# Designing a minibinder for an Acinetobacter DUF4468 domain-containing protein

The target is a DUF4468 domain-containing protein from Acinetobacter.

Target sequence: MKKIILGCLISLTVSSAFAERFHAEDYSKVLENLSGDKAQIFEKSKQWVAQNFNSSKDVLQYENKDQGRLIVKGTTSPKCDSQVGKLECYGYSQAHIGFTLTIDIQDHRARLLFQNMNYALHNNVPLDDPITDRLVKNRFNDVIDSFQAQESGVSDKW

Starting binder sequence: MNIEEMSTEERIEYFKKSFRKEFKELLEEVLKNEKLFKKFKKLFKPYIPPDISPKEFVKRLLQ

Backbone model:
Amino acid sequence: MKKIILGCLISLTVSSAFAERFHAEDYSKVLENLSGDKAQIFEKSKQWVAQNFNSSKDVLQYENKDQGRLIVKGTTSPKCDSQVGKLECYGYSQAHIGFTLTIDIQDHRARLLFQNMNYALHNNVPLDDPITDRLVKNRFNDVIDSFQAQESGVSDKW
Amino acid sequence: MNIEEMSTEERIEYFKKSFRKEFKELLEEVLKNEKLFKKFKKLFKPYIPPDISPKEFVKRLLQ
Repeated sequence: MKKIILGCLISLTVSSAFAERFHAEDYSKVLENLSGDKAQIFEKSKQWVAQNFNSSKDVLQYENKDQGRLIVKGTTSPKCDSQVGKLECYGYSQAHIGFTLTIDIQDHRARLLFQNMNYALHNNVPLDDPITDRLVKNRFNDVIDSFQAQESGVSDKW
Repeated sequence: MNIEEMSTEERIEYFKKSFRKEFKELLEEVLKNEKLFKKFKKLFKPYIPPDISPKEFVKRLLQ
């Protein structure tokens, strides 16, 4: 009797354990039809990094003009959407989410890749909450829009 | 800075700086409403200093 009941419980526990682990996936966007060649876009991208990643917590980790690559460590806060109430928004927006942004540049195009999302205030523990993940990716969309706006318009006026 | 390395007073000052006026009224309702208080405890668990109660934490934020 008791041994049979234990077997059923073990099966249910295994299923629950797998359902409880969230892992934040990489987030990326390829921007097409940017103004300028690789070298021109690279210089605008360095300017954009300097203007938008200027906190003491932000670090330009790598730059290679010939390769067309920039790597930046940054921190941001989640951006609330209509799915969270006021108290929830206050709670989630207190998080400081660290990430690594890789910008890969070619003639007239670039890819922004966000990786390694973590809780900067808690020893860089990996991001493990699906709501926080959604809200920080809302913020990443604003970051991507800012990059695109600067790259598409500003260089044509030089 | 790691939040776990902050003193209780440092945490309270840190969160008061991020506190917006519209959330003051919400925090006051947290003290009056058991459902909101349970939600607050869950949401703010990573930030509440271990040496004071969640209720005391809210009261200190409102000061």

All structures and binding effects described here are computed, and none has been measured.

## What do tryptophan in place of Phe44 and leucine in place of Tyr47 do?

Together, these binder mutations are predicted to diminish binding greatly. In the parent, the best design so far, both residues sit in helix 3: Phe44 rests against the target's Gly91 and Gln94, and Tyr47 against Gln94. The variant has no reliable pose. Tryptophan may be too bulky, or leucine a poor substitute for a flat ring, and the starting design remains the parent.

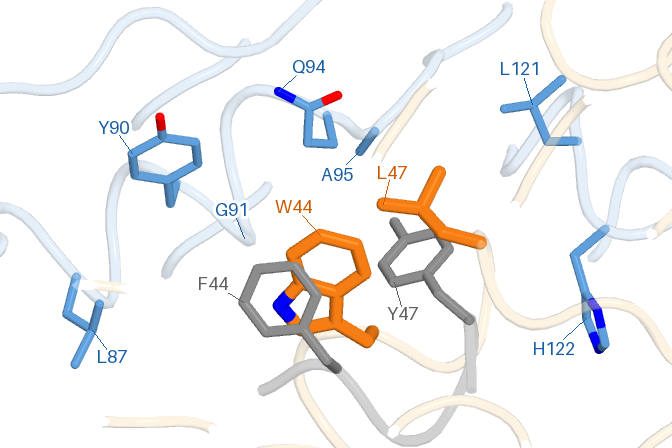
Tryptophan in place of Phe44 and leucine in place of Tyr47 near the target's Gly91 and Gln94, with old side chains gray, new ones orange and target residues blue. Only one of the repeated predictions is pictured each time, with dashes for its possible hydrogen bonds; some don't hold up in repeat predictions, and the text doesn't count them.

## How does serine in place of Phe44 fare?

Predicted binding falls sharply, and the mutation is dropped. The variant cannot be placed with confidence. Glycine has no side chain, so the target's Gly91 probably leaves room that a phenyl ring fills and a small, polar serine cannot.

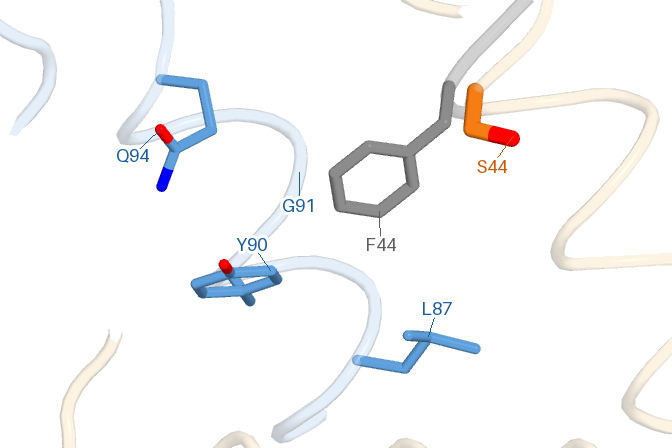
Serine in place of Phe44, overlaid on the parent's pose near the target's Gly91 and Gln94.

## What about isoleucine in place of Met1?

It is predicted to leave binding about the same, so methionine stays. At the binder's tip, Met1 only grazes the target's Leu121, and isoleucine brushes Leu121 and Lys57. Such light contact plausibly gives little to gain or lose.

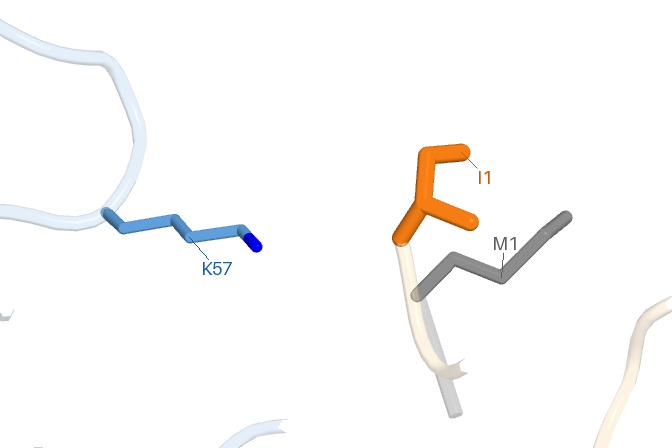
Isoleucine in place of Met1, near the target's Lys57.

## What follows from arginine in place of Lys39 and histidine in place of Pro46?

The pair is predicted to diminish binding and is set aside. In helix 3, Lys39 lies against the target's Leu87 and Glu88 and forms a salt bridge with the latter, while Pro46 skims His122. The variant's pose is uncertain. Arginine keeps the positive charge, so its different shape or the loss of proline's rigidity may be responsible.

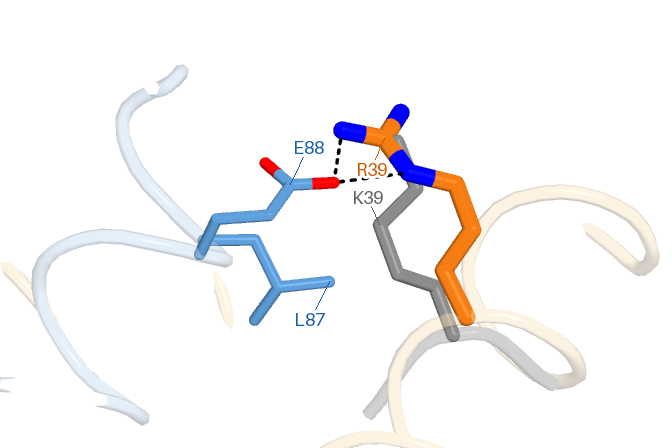
Arginine in place of Lys39, beside the target's Leu87 and Glu88.

## How do tyrosine in place of Leu26 and phenylalanine in place of Tyr47 fare?

A large loss of binding is predicted, and the parent stands. Leu26, in helix 2, fits against the target's Lys86 and Leu87, and Tyr47 meets Gln94. A large ring might crowd the first site, or a hydroxyl be missed at the second. With no dependable pose, the two possibilities cannot be separated.

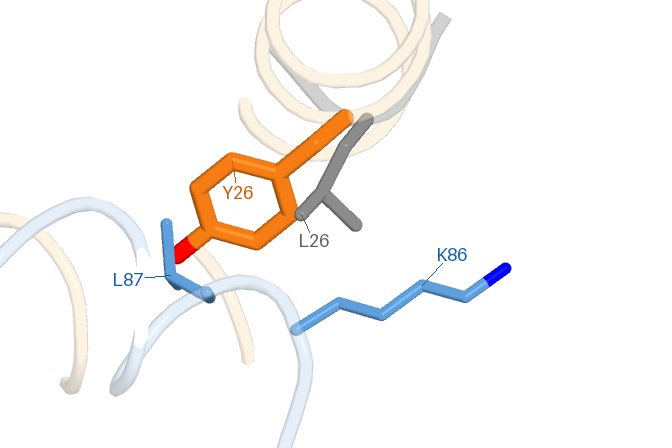
Tyrosine in place of Leu26, overlaid on the parent's pose by the target's Lys86 and Leu87.

## What comes of serine in place of Glu4 and methionine in place of Phe40?

This variant is predicted to diminish binding and is not kept. Glu4, in the opening loop, only brushes the target's Leu121, His122 and Asn123, whereas Phe40 in helix 3 presses on Leu87. No convincing pose emerges. Trading a rigid ring for a flexible chain seems the likelier cause, though neither mutation is tested alone.

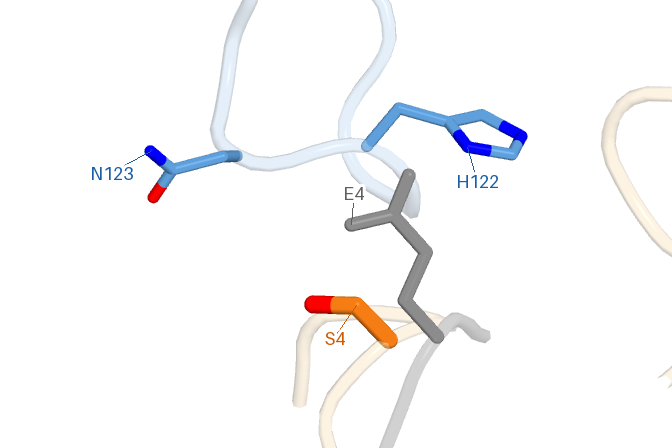
Serine in place of Glu4, near the target's His122 and Asn123.

## What does valine in place of Phe19 do?

The mutation is predicted to boost binding, and this variant becomes the parent. Phe19, in the loop between helices 1 and 2, has no lasting contact with the target, and valine just reaches the target's Tyr90. That hardly explains the gain, although a smaller side chain might let the neighboring helices settle better.

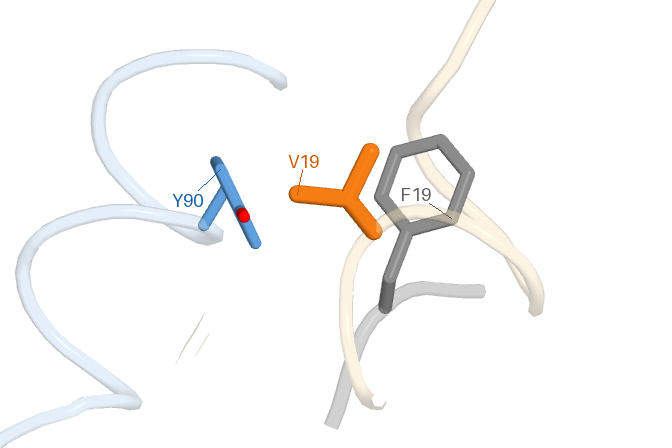
Valine in place of Phe19, near the target's Tyr90.

## What about methionine in place of Ile3 and isoleucine in place of Leu26?

Predicted binding rises, and both mutations are carried forward. Like Ile3, Met3 lies against the target's Leu121 and His122 and makes a backbone-to-backbone hydrogen bond with Leu121. Ile26 keeps the contact with the target's Leu87 but loses the one with Lys86. Both positions stay hydrophobic, and the contacts reveal neither the reason for the gain nor which mutation supplies it.

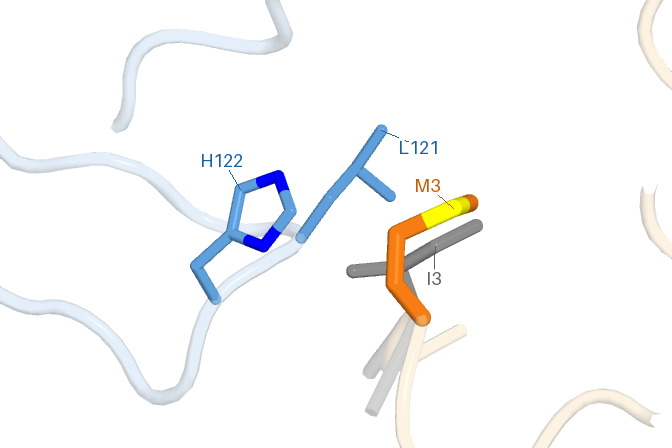
Methionine in place of Ile3, against the target's Leu121 and His122.

## What follows from histidine in place of Tyr47 and valine in place of Leu61?

They are predicted to diminish binding steeply, so both are discarded. In the current parent, Tyr47 rests against the target's Gln94 and His122 and hydrogen bonds to the backbone of Ala95. Leu61, in helix 4, grazes the target's Tyr90. The variant lacks a trustworthy pose. Histidine's smaller, more polar ring may cover its site poorly, or valine may unsettle the binder's fold.

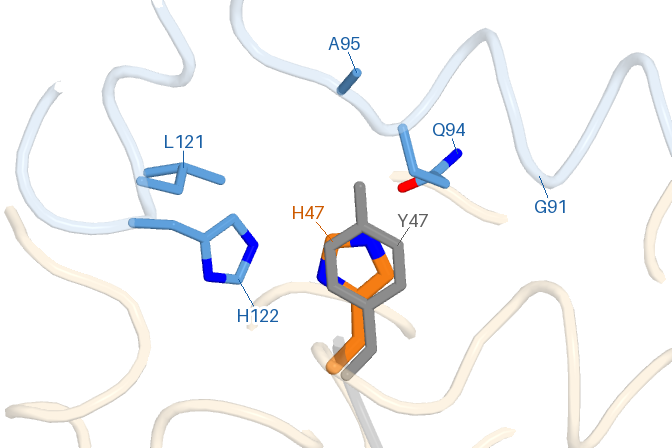
Histidine in place of Tyr47, near the target's Gln94, Ala95 and His122.

## How do glutamine in place of Phe23 and phenylalanine in place of Tyr47 fare?

This combination is predicted to boost binding greatly and becomes the parent. Gln23, in helix 2, lies against the target's Tyr90 as Phe23 did. Phe47 keeps the contacts with the target's Gln94 and His122 but has no hydroxyl to bond with Ala95. Elsewhere, the binder's Ser18 loses a hydrogen bond to Gln94, while its Ile26 gains contact with Lys86 and Tyr90, and its Leu36 with Leu87.

Closer packing may outweigh the lost hydrogen bonds, though neither mutation can take the credit alone. Phe47 also appeared alongside Tyr26, so the tyrosine now looks the likelier cause of that earlier loss.

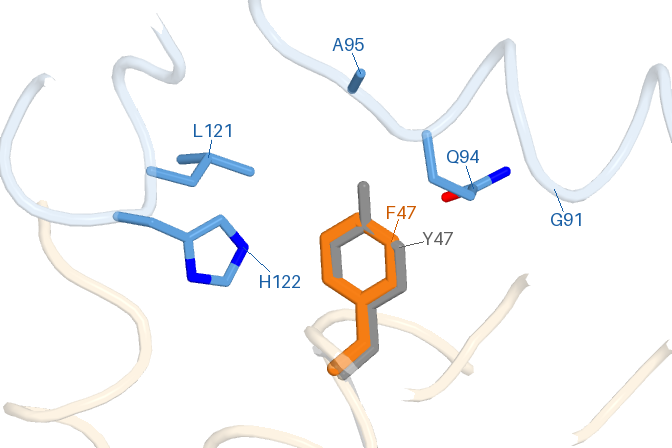
Phenylalanine in place of Tyr47, near the target's Gln94, Ala95 and His122.

## What do glutamate in place of Ile26 and leucine in place of Phe40 do?

Computed binding drops steeply, and neither is retained. Ile26 spans the target's Lys86, Leu87 and Tyr90, and Phe40 also meets Leu87. The variant finds no reliable pose. Glutamate could in principle pair with Lys86, but it brings charge to a largely nonpolar patch, and leucine offers less surface than phenylalanine.

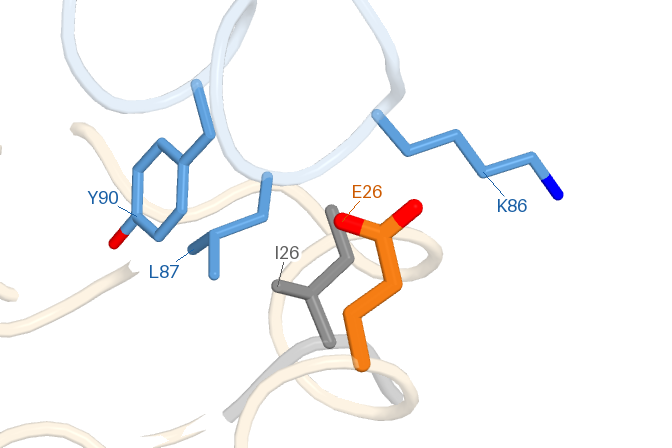
Glutamate in place of Ile26, overlaid on the parent's pose by the target's Lys86, Leu87 and Tyr90.

## What comes of glutamate in place of Met3 and arginine in place of Phe44?

The pair is predicted to diminish binding severely, leaving the parent in place. Met3 covers the target's Leu121 and His122, and Phe44 now touches Tyr90 as well as Gly91 and Gln94. The new pose is uncertain, but each mutation puts a charge where a hydrophobic side chain was packed, which probably carries a cost for shedding water.

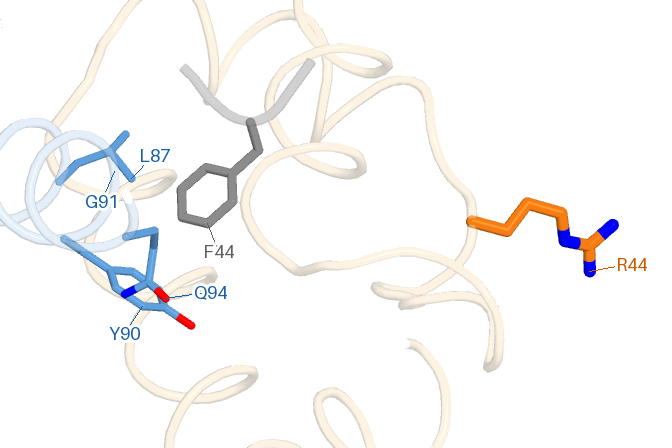
Arginine in place of Phe44, overlaid on the parent's pose near the target's Tyr90, Gly91 and Gln94.

## What about glutamate in place of Leu43?

On its own, it is predicted to diminish binding greatly and is rejected. Leu43, in helix 3, nestles against the target's Leu87, Glu88 and Tyr92, and the variant cannot be positioned reliably. Glutamate likely spoils this nonpolar packing and may also be repelled by Glu88.

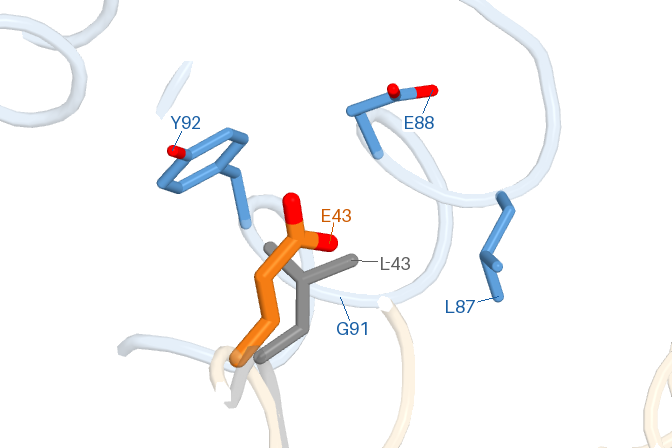
Glutamate in place of Leu43, overlaid on the parent's pose by the target's Leu87, Glu88 and Tyr92.

## How do phenylalanine in place of Tyr14 and asparagine in place of Leu43 fare?

Much weaker binding is predicted, so the parent stays. Tyr14, in helix 1, hydrogen bonds to the target's His96, and phenylalanine lacks the hydroxyl for this. Asparagine puts a polar amide where Leu43 meets the target's Leu87, Glu88 and Tyr92. No firm pose results. Either mutation could be responsible, although the glutamate variant also suggests that position 43 needs a nonpolar residue.

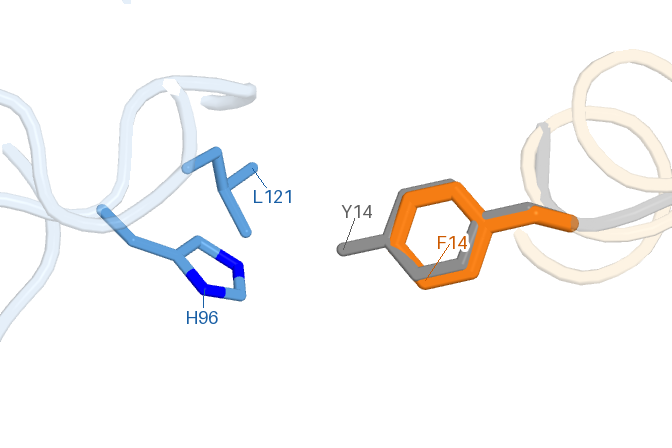
Phenylalanine in place of Tyr14, overlaid on the parent's pose near the target's His96.

## What does arginine in place of Lys55 do?

Predicted binding is essentially unchanged, and lysine stays. This helix 4 position makes no consistent contact with the target with either residue, and the charge is preserved. A hydrogen bond appears between the binder's Glu4 and the target's Asn123, without evident benefit.

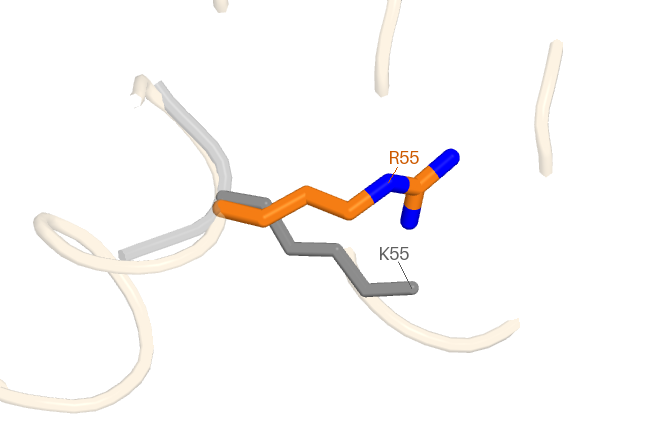
Arginine in place of Lys55, with no target residue close enough to be drawn.

## What follows from aspartate in place of Glu22 and leucine in place of Lys39?

These mutations are predicted to diminish binding markedly and are left behind. Glu22, in helix 2, only skims the target's Lys86, while Lys39 touches Leu87 and pairs with Glu88. The variant has no dependable pose. Leucine cannot form that salt bridge, a plausible cause, though aspartate's shorter reach and weaker preference for helices may contribute.

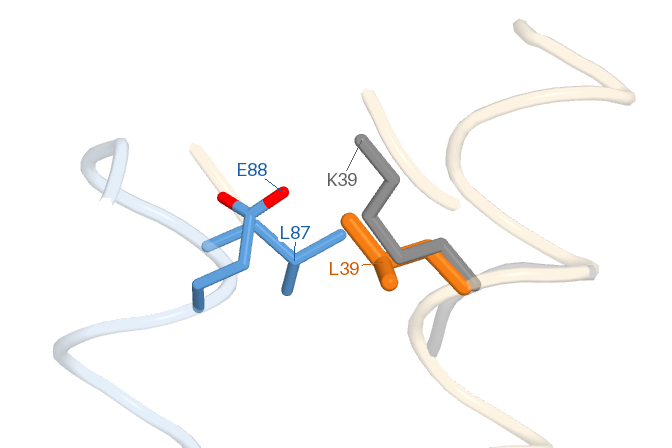
Leucine in place of Lys39, overlaid on the parent's pose beside the target's Leu87 and Glu88.

## What do tryptophan in place of Glu4 and tyrosine in place of Phe44 do?

The prediction is a steep decline in binding, and neither is adopted. Glu4 lightly touches the target's Leu121 and His122, while Phe44 fits against Tyr90, Gly91 and Gln94. The variant's placement is unreliable. Even an added hydroxyl may be too much at position 44, but the bulky tryptophan could also be at fault.

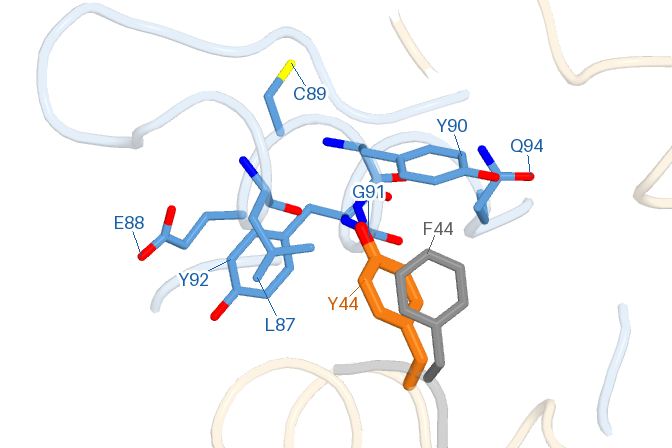
Tyrosine in place of Phe44, overlaid on the parent's pose near the target's Tyr90, Gly91 and Gln94.

## What about methionine in place of Ile26 and isoleucine in place of Leu27?

Together they are predicted to diminish binding, so the parent is kept. Both helix 2 positions hold their contacts with the target: position 26 with Lys86, Leu87 and Tyr90, and position 27 with Tyr90. The binder's Ser18 gains a hydrogen bond to Tyr90, but its Leu36 loses contact with Leu87. Side-chain shape seems to matter here as well as hydrophobicity.

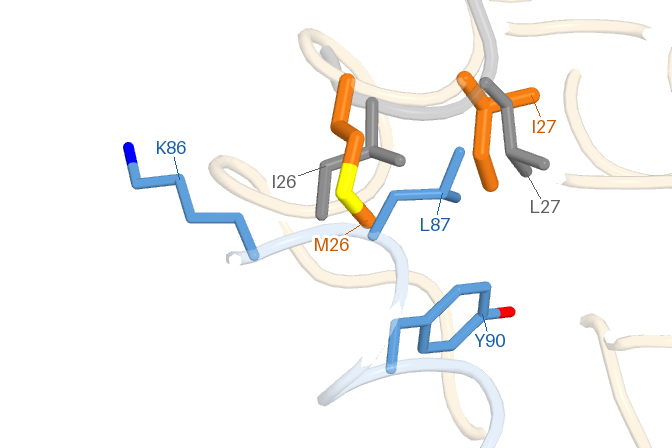
Methionine in place of Ile26 and isoleucine in place of Leu27, by the target's Lys86, Leu87 and Tyr90.

## How do isoleucine in place of Val19 and glutamine in place of Ile26 fare?

Binding is predicted to suffer greatly, and the parent holds. Ile19 grazes the target's Tyr90 just as valine does. Gln26 keeps contact with the target's Lys86 but gives up Leu87 and Tyr90, and the binder's Leu36 also parts from Leu87. These losses point toward the polar glutamine, although it is not tested alone.

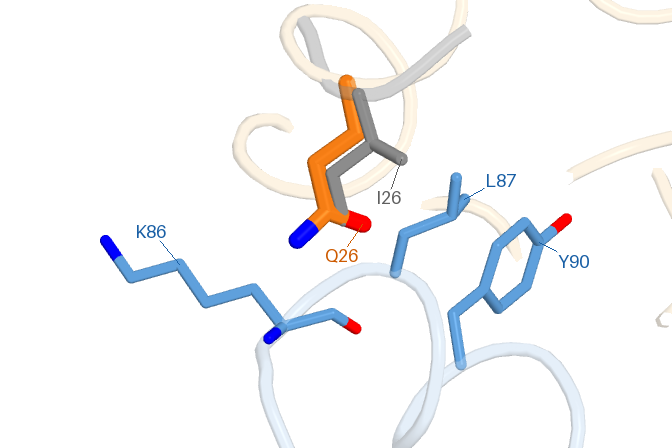
Glutamine in place of Ile26, near the target's Lys86, Leu87 and Tyr90.

## The resulting design

The best design overall carries methionine in place of Ile3, valine in place of Phe19, glutamine in place of Phe23, isoleucine in place of Leu26 and phenylalanine in place of Tyr47. It is predicted to bind far better than the starting design, and its interface is modelled with confidence.

Final sequence: MNMEEMSTEERIEYFKKSVRKEQKEILEEVLKNEKLFKKFKKLFKPFIPPDISPKEFVKRLLQ

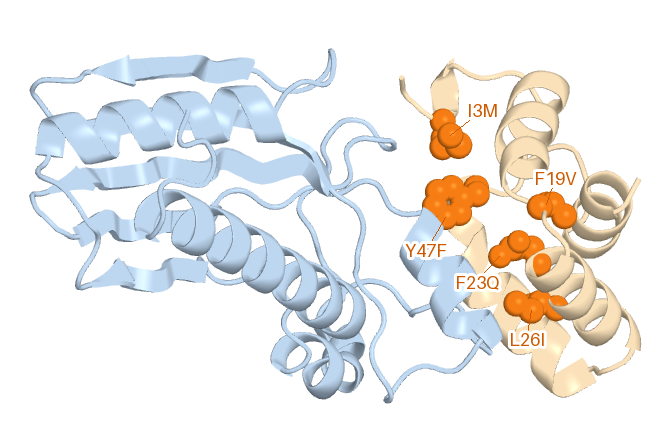
The whole final complex, with the target pale blue, the binder pale orange and side chains that differ from the start as orange spheres.

## What this target wants from a binder

The predictions favor hydrophobic cover for the target's helical residues from Lys86 to Gln94. The binder's Ile26, Val30, Leu36, Phe40 and Leu43 gather around Leu87, and Leu27 and Gln23 meet Tyr90. Phenylalanine is favored at position 44, over Gly91, and joins the rings of Phe15 and Phe47 around Gln94.

At the target's Leu121 and His122, the favored design offers Met3, with its backbone hydrogen bond, supported by Met1, Pro46 and Phe47. It also keeps Lys39 paired with the target's Glu88 and Tyr14 bonded to His96, though neither is changed alone. Valine is preferred to phenylalanine at binder position 19.

The predictions argue most directly against a small polar residue at binder position 44 and an acidic one at 43. Paired mutations also caution against other replacements for Phe44 or Phe40, charge at 3, polar or bulky residues at 26, and leucine or histidine at 47.